Researcher: The target is a response regulator receiver domain-containing protein from the Rhizobium/Agrobacterium group.

Target sequence: MSYNVLIVEDQPLIALNLEDAVTELGHHSVGIASNMYQALMLAENVDMAFVDVNLEDGPTGPIVGRTLAEADVAVLFMTSDPGALRGGVPGALGVMRKPVMDLELIEAIRYVADRRSGNQEVAAPKSLTQFDDKNIHAI

Starting minibinder: HLSPEERERRAKEKIARVEPKIRARGEQWEAGYAPLNARRKRVEAKKRAGPTEETRREQEEFERELDAYIEEMSEKLSPLMKEVRAIRAEYP

A model of the two together, with the target as the first chain:
Amino acid sequence: MSYNVLIVEDQPLIALNLEDAVTELGHHSVGIASNMYQALMLAENVDMAFVDVNLEDGPTGPIVGRTLAEADVAVLFMTSDPGALRGGVPGALGVMRKPVMDLELIEAIRYVADRRSGNQEVAAPKSLTQFDDKNIHAI
Amino acid sequence: HLSPEERERRAKEKIARVEPKIRARGEQWEAGYAPLNARRKRVEAKKRAGPTEETRREQEEFERELDAYIEEMSEKLSPLMKEVRAIRAEYP
């Protein structure tokens, strides 16, 4: 299944590497947003989004990700500061700490795509902290 | 009956009215997020010096406050995103 993917990341080389991985797995990149305004402008017909906490307009990632998740976008955070999301973001799938190695990146994209397609039994990558399964695993 | 050029121009004009509202929501978010983030960093520093029951409670309080703030601000941002989508649907 090919999905429309939004990348919300202000560091160009990181964003391009993620876009290359998304495209290599057969998905379509709708674009790269470096701030909240750009993310909302690109958010039409988006199935999946990869969102950093710290963007060029400040730490707007959490509200961007929550707003996309409310609009039924499968959201995964990728950030150098996962502590900023310790309480979770309702509706988002989870968070991975950067740097994300190439193999983990491929696994993360496949995980998000499987979750988007309704597969609840797919295993998350080891470095991914799940949000919406926390009630089951918090004990 | 509108030309493609006229449709594009009208869409840009309507979106331009939404843009300052989106920017204001970003500024509002940052103003409320900054003190929460500063408090998080202080709690994390205390935990590095030795975690206690007090630091655990402080962390849980911060997490609840952040969750509530994210929800509050997302409720204010979502209508603006829907407005952009509606404009694009009207002027494809």

Modeller: Every structure and binding outcome discussed here is a computational prediction, not a measurement.

Researcher: Label the binder mutant Q59E plus R88E as a predicted gain, loss or neutral for binding.

Modeller: Loss. On the binder's second helix, R88 forms a salt bridge with target E44 and hydrogen-bonds to target M41's backbone. E88 replaces both with a like-charge pairing. That may outweigh the new salt bridges from binder E59 and E63 to target R86.

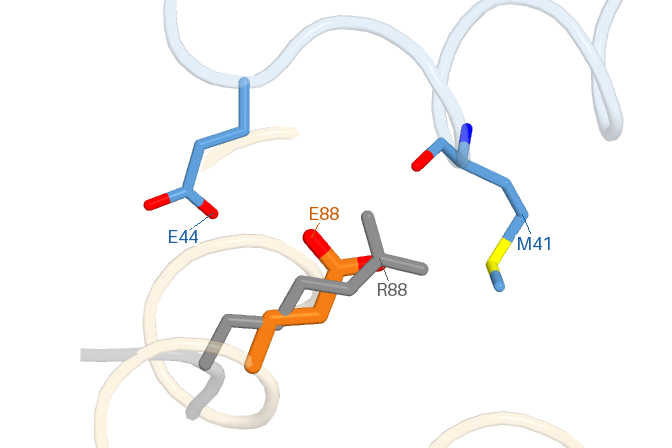
Binder swap R88E near target M41 and E44, with the old side chain gray, the new one orange and target residues blue. Throughout, dashed lines are the polar contacts of just the one model drawn; the discussion ignores those that don't recur across predictions.

Researcher: Is predicted binding better after G26I and W29F, or not?

Modeller: Not better; about the same. On the first helix, I26 reaches target M36 and Y37, where glycine only grazes M36. F29 meets target M36 but loses tryptophan's contact with P62 and hydrogen bond to P59's backbone. The pose shifts, and gains and losses may cancel.

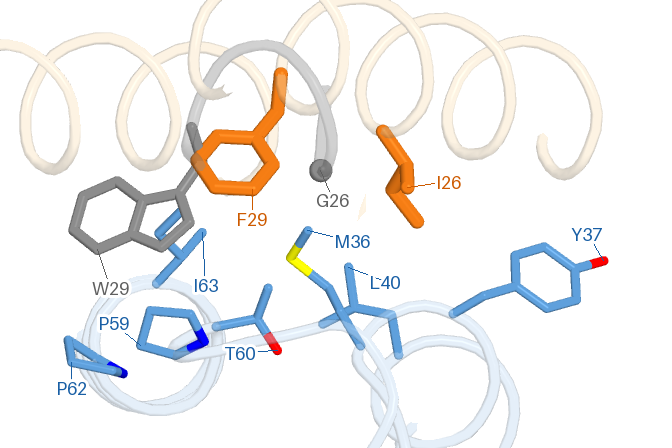
W29F and G26I among target M36, Y37, P59, P62 and I63.

Researcher: Judge E71R with L77F: does modelled binding drop?

Modeller: No, it holds steady. On the second helix, R71 trades a salt bridge to target R66 for a like-charge pairing and contact with target P90. F77 keeps target M36 and I63 but loses L40 and T67. The contacts don't explain this tolerance.

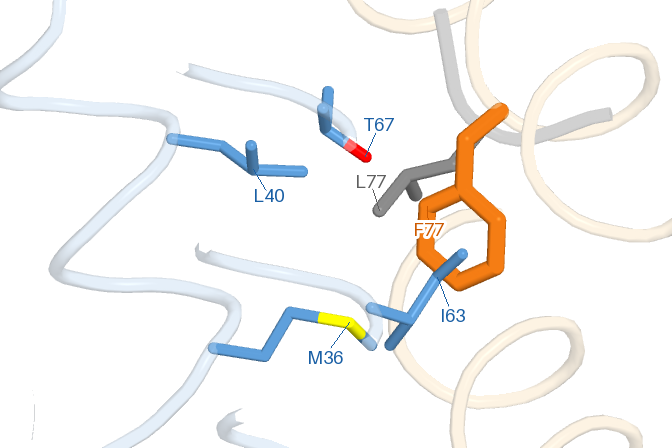
L77F beside target M36, L40, I63 and T67.

Researcher: Is E19M with E30H a predicted gain, loss or neutral?

Modeller: A large loss. In the parent sequence, these first-helix glutamates rest against target Y37 and P59, respectively. The mutant cannot be placed reliably, so neither swap can be singled out.

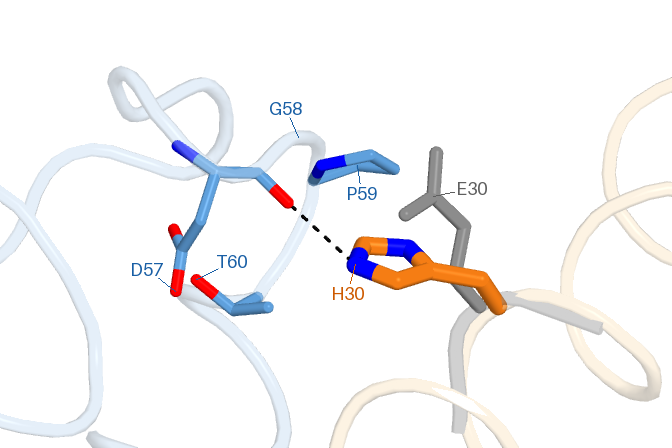
E30H by target D57, G58, P59 and T60.

Researcher: Is binding expected to be better after L66A and R88E?

Modeller: No, far worse. Binder L66 only brushes target A84, whereas R88 holds target M41 and E44. No dependable pose emerges, and either swap could contribute.

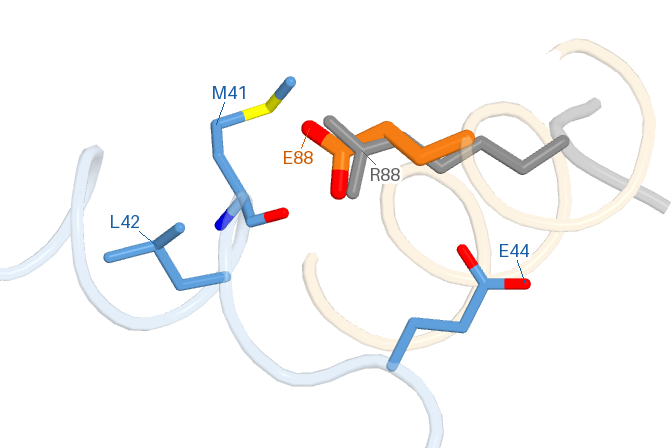
R88E overlaid on the parent's pose, near target M41, L42 and E44.

Researcher: Judge V43I with P92A: does predicted binding drop?

Modeller: No, it climbs, and this mutant becomes the parent sequence. Neither position, in the first helix and at the chain's end, steadily touches the target before or after. Binder I22 picks up target M36 and binder I70 picks up target V89, so the effect may be indirect.

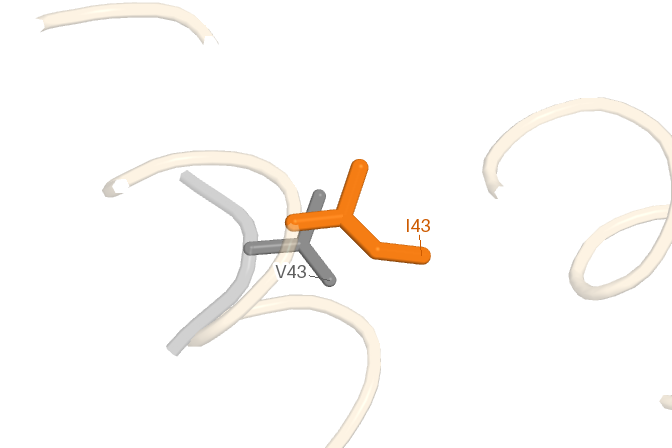
V43I, with no target residue close enough to draw.

Researcher: Label R88E alone: predicted gain, loss or neutral?

Modeller: A large loss, with no trustworthy pose. The swap removes arginine's links to target M41 and E44 and reverses its charge. I infer that this parent sequence leans heavily on those links.

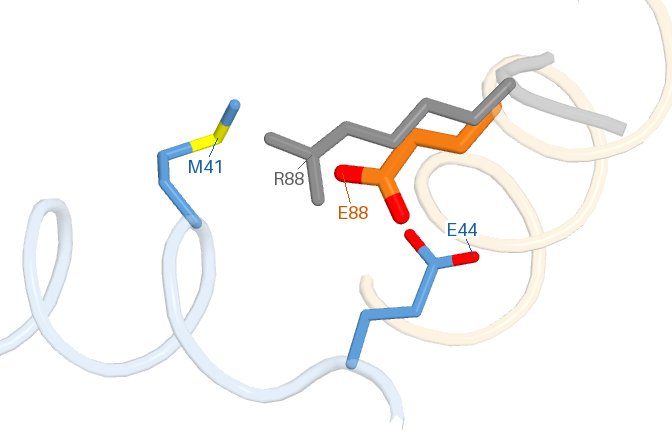
R88E superimposed on the parent's pose, beside target M41 and E44.

Researcher: Is computed binding better after I22K and E71R, or not?

Modeller: Not. It's far worse, and the placement is uncertain. Binder I22 lies against target M36, Y37 and L40, a nonpolar patch ill suited to lysine's charge. E71R removes the salt bridge to target R66 but is tolerated alongside L77F, making I22K the likelier cause.

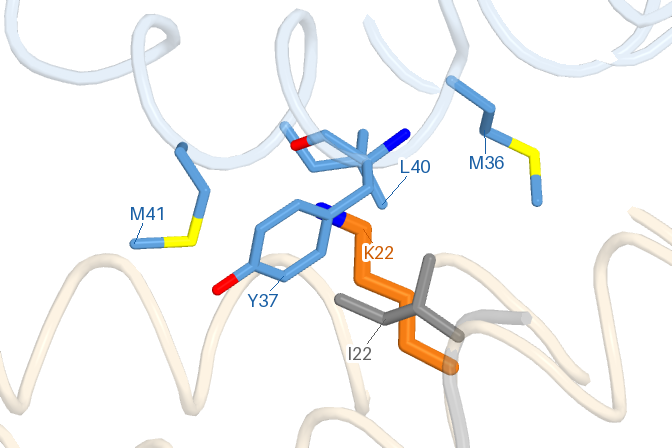
I22K laid onto the parent's pose, by target M36, Y37, L40 and M41.

Researcher: Judge A16R with G26V: does modelled binding drop?

Modeller: No, it climbs, and both swaps join the parent sequence. Binder position 16 has no steady contact either way, while V26 sits against target M36 and Y37, plausibly filling space glycine leaves empty. The pose shifts, bringing binder E19 and I22 onto target M41 and binder R23 onto target Y37, though some contacts go. Neither swap's contribution is isolated.

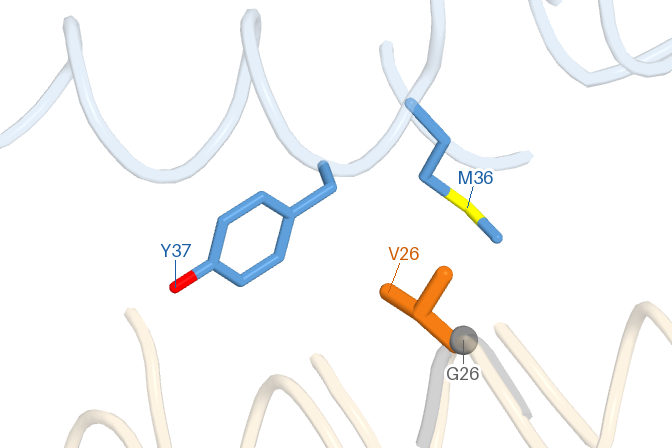
G26V near target M36 and Y37, with the old binder laid onto the mutant's pose.

Researcher: Label L77D as a predicted gain, loss or neutral.

Modeller: A large loss. Binder L77 nestles against target M36 and L40, and with aspartate no convincing pose remains. Burying a charge on that greasy surface is probably costly, whereas nonpolar phenylalanine is tolerated in the earlier pair.

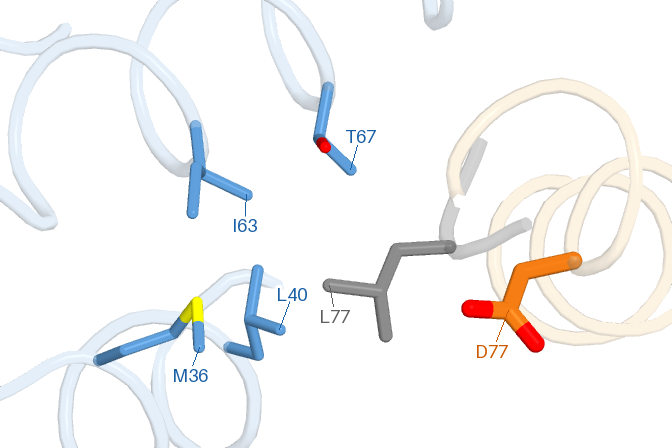
L77D overlaid on the parent's pose, among target M36, L40, I63 and T67.

Researcher: Is predicted binding better after K82Y and R85Y?

Modeller: No, it's worse. On the second helix, K82 touches target E70 and A71, but Y82 finds no steady partner. R85 hydrogen-bonds to the target backbone at A43, V46 and A71; of these bonds, Y85 keeps only the one to A43. Arginine's several donors may suit this site better than a single hydroxyl.

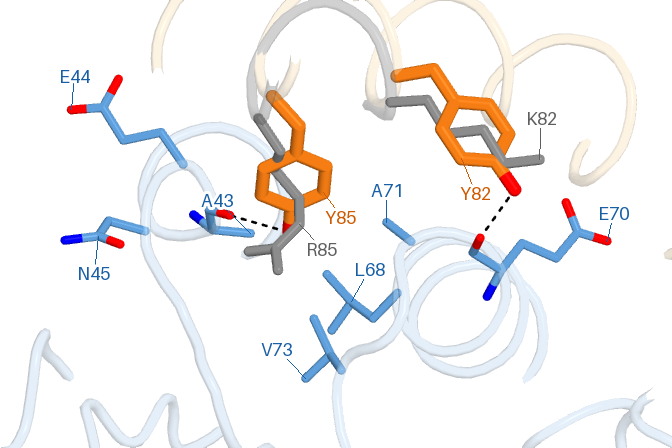
R85Y and K82Y near target A43, E44, E70 and A71.

Researcher: Judge M81W with R88E: does computed binding drop?

Modeller: Yes, steeply. Binder W81 touches the same target residues as methionine: L40, A43, T67 and L68. Binder E88 gains a hydrogen bond to target N45's backbone but turns the salt bridge with E44 into a like-charge pairing. Repulsion, tryptophan's bulk or both could be responsible.

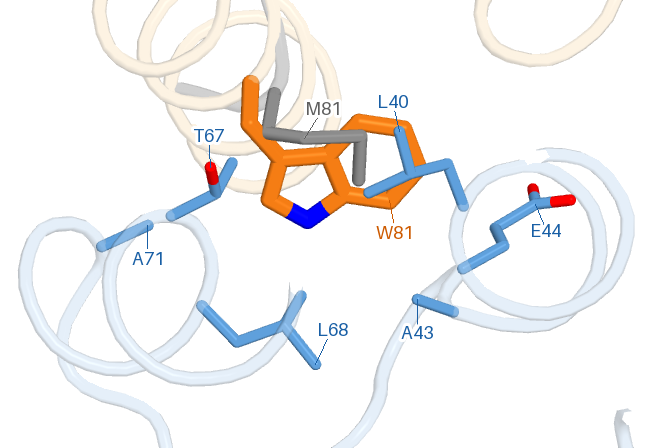
M81W among target L40, A43, T67 and L68.

Researcher: Is E19V with K82N a predicted gain, loss or neutral?

Modeller: A large loss. In the parent sequence, E19 touches target M41, and K82 touches target E70 and A71. The mutant has no reliable pose to show which change matters.

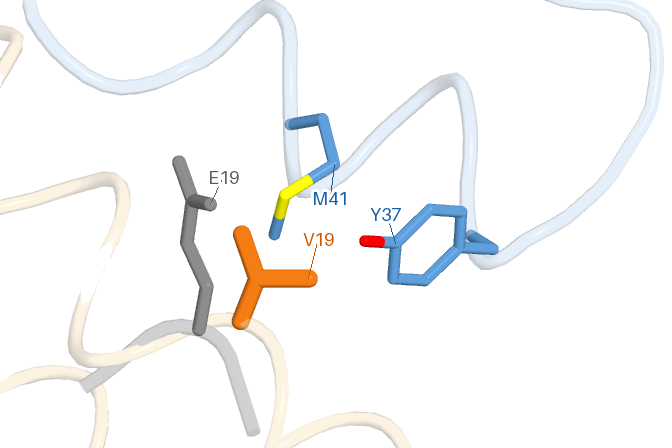
E19V superimposed on the parent's pose, near target Y37 and M41.

Researcher: Is modelled binding better after R25F, or not?

Modeller: Better, yes, so it enters the parent sequence. On the first helix, R25 has no steady target contact, while F25 lies against target M36, probably extending the hydrophobic interface. Binder K14 also gains a salt bridge to target E44, and binder E19 a hydrogen bond to target Y37, although the second helix sheds some contacts.

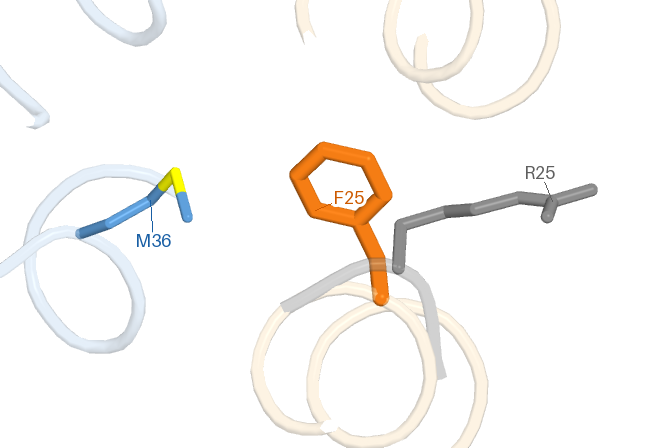
R25F beside target M36.

Researcher: Judge R39M: does predicted binding drop?

Modeller: No, it holds steady. Neither side chain at this first-helix position steadily reaches the target. Binder I70 loses contact with target P59, apparently at little cost.

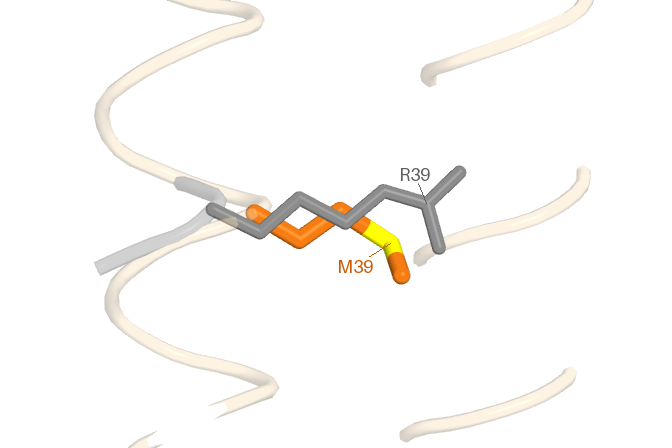
R39M, with no target residue near enough to show.

Researcher: Label I15R with I70L: computed gain, loss or neutral?

Modeller: Neutral. Binder R15 rests on target M41, which isoleucine only skims. Binder L70 keeps target I63 but lets go of P59. These small changes may offset each other or simply matter little.

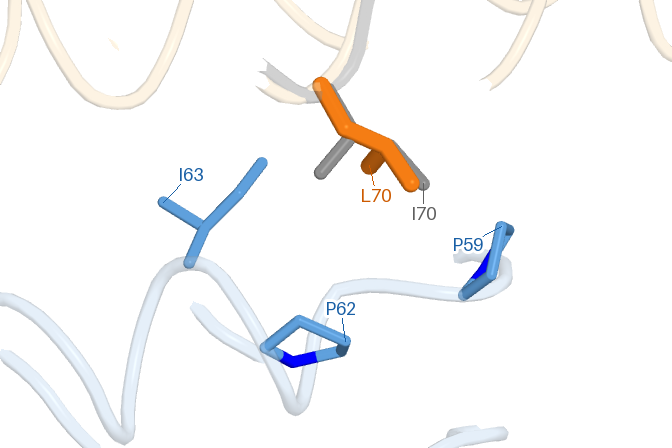
I70L by target P59, P62 and I63.

Researcher: Is predicted binding better after K12A and R88E, or not?

Modeller: Not better; about unchanged. Binder position 12 has no steady contact before or after. E88 still touches target E44, now like charge against like, but loses arginine's salt bridge and its hydrogen bonds to the target backbone at L40, M41 and A43. The contacts don't explain the tolerance. Perhaps this parent sequence depends less on R88, or K12A compensates.

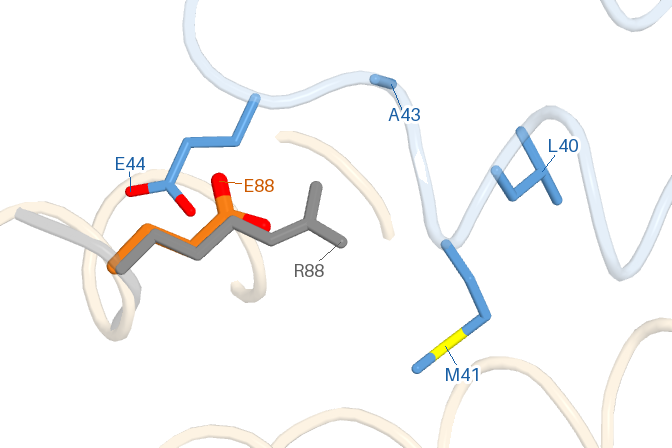
R88E near target L40, M41, A43 and E44.

Researcher: Which design is best overall?

Modeller: The one carrying A16R, R25F, G26V, V43I and P92A. It is predicted to bind far better than the start, with a confidently modelled interface.

Final sequence: HLSPEERERRAKEKIRRVEPKIRAFVEQWEAGYAPLNARRKRIEAKKRAGPTEETRREQEEFERELDAYIEEMSEKLSPLMKEVRAIRAEYA

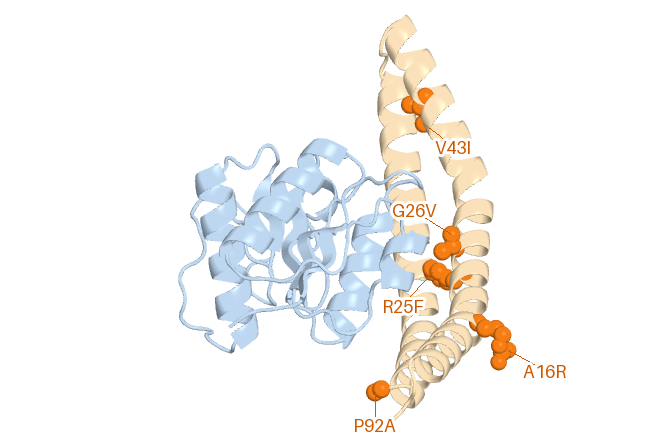
The final complex, with the target pale blue, the binder pale orange and side chains that differ from the start as orange spheres.

Researcher: What does this target want from a binder?

Modeller: The predictions favor nonpolar cover over target M36, Y37, L40, M41 and T67, supplied by binder I22, F25, V26, L77 and M81. Of the added residues, only F25 has its benefit isolated. Binder W29, Y33, L66 and I70 extend that cover around target P59 and I63.

Around the edge, they favor complementary charges and hydrogen bonds. Binder K14 and R88 pair with target E44, binder E71 and E75 with target R66, and binder E19 and R23 with target Y37, though E71 appears replaceable.

They disfavor aspartate at binder position 77 and probably lysine at 22. Keeping binder E19, K82 and R85 looks prudent, although that evidence comes from paired swaps. Arginine remains the safer choice at 88: mutants with glutamate there lose predicted binding, except when it accompanies K12A in the final design.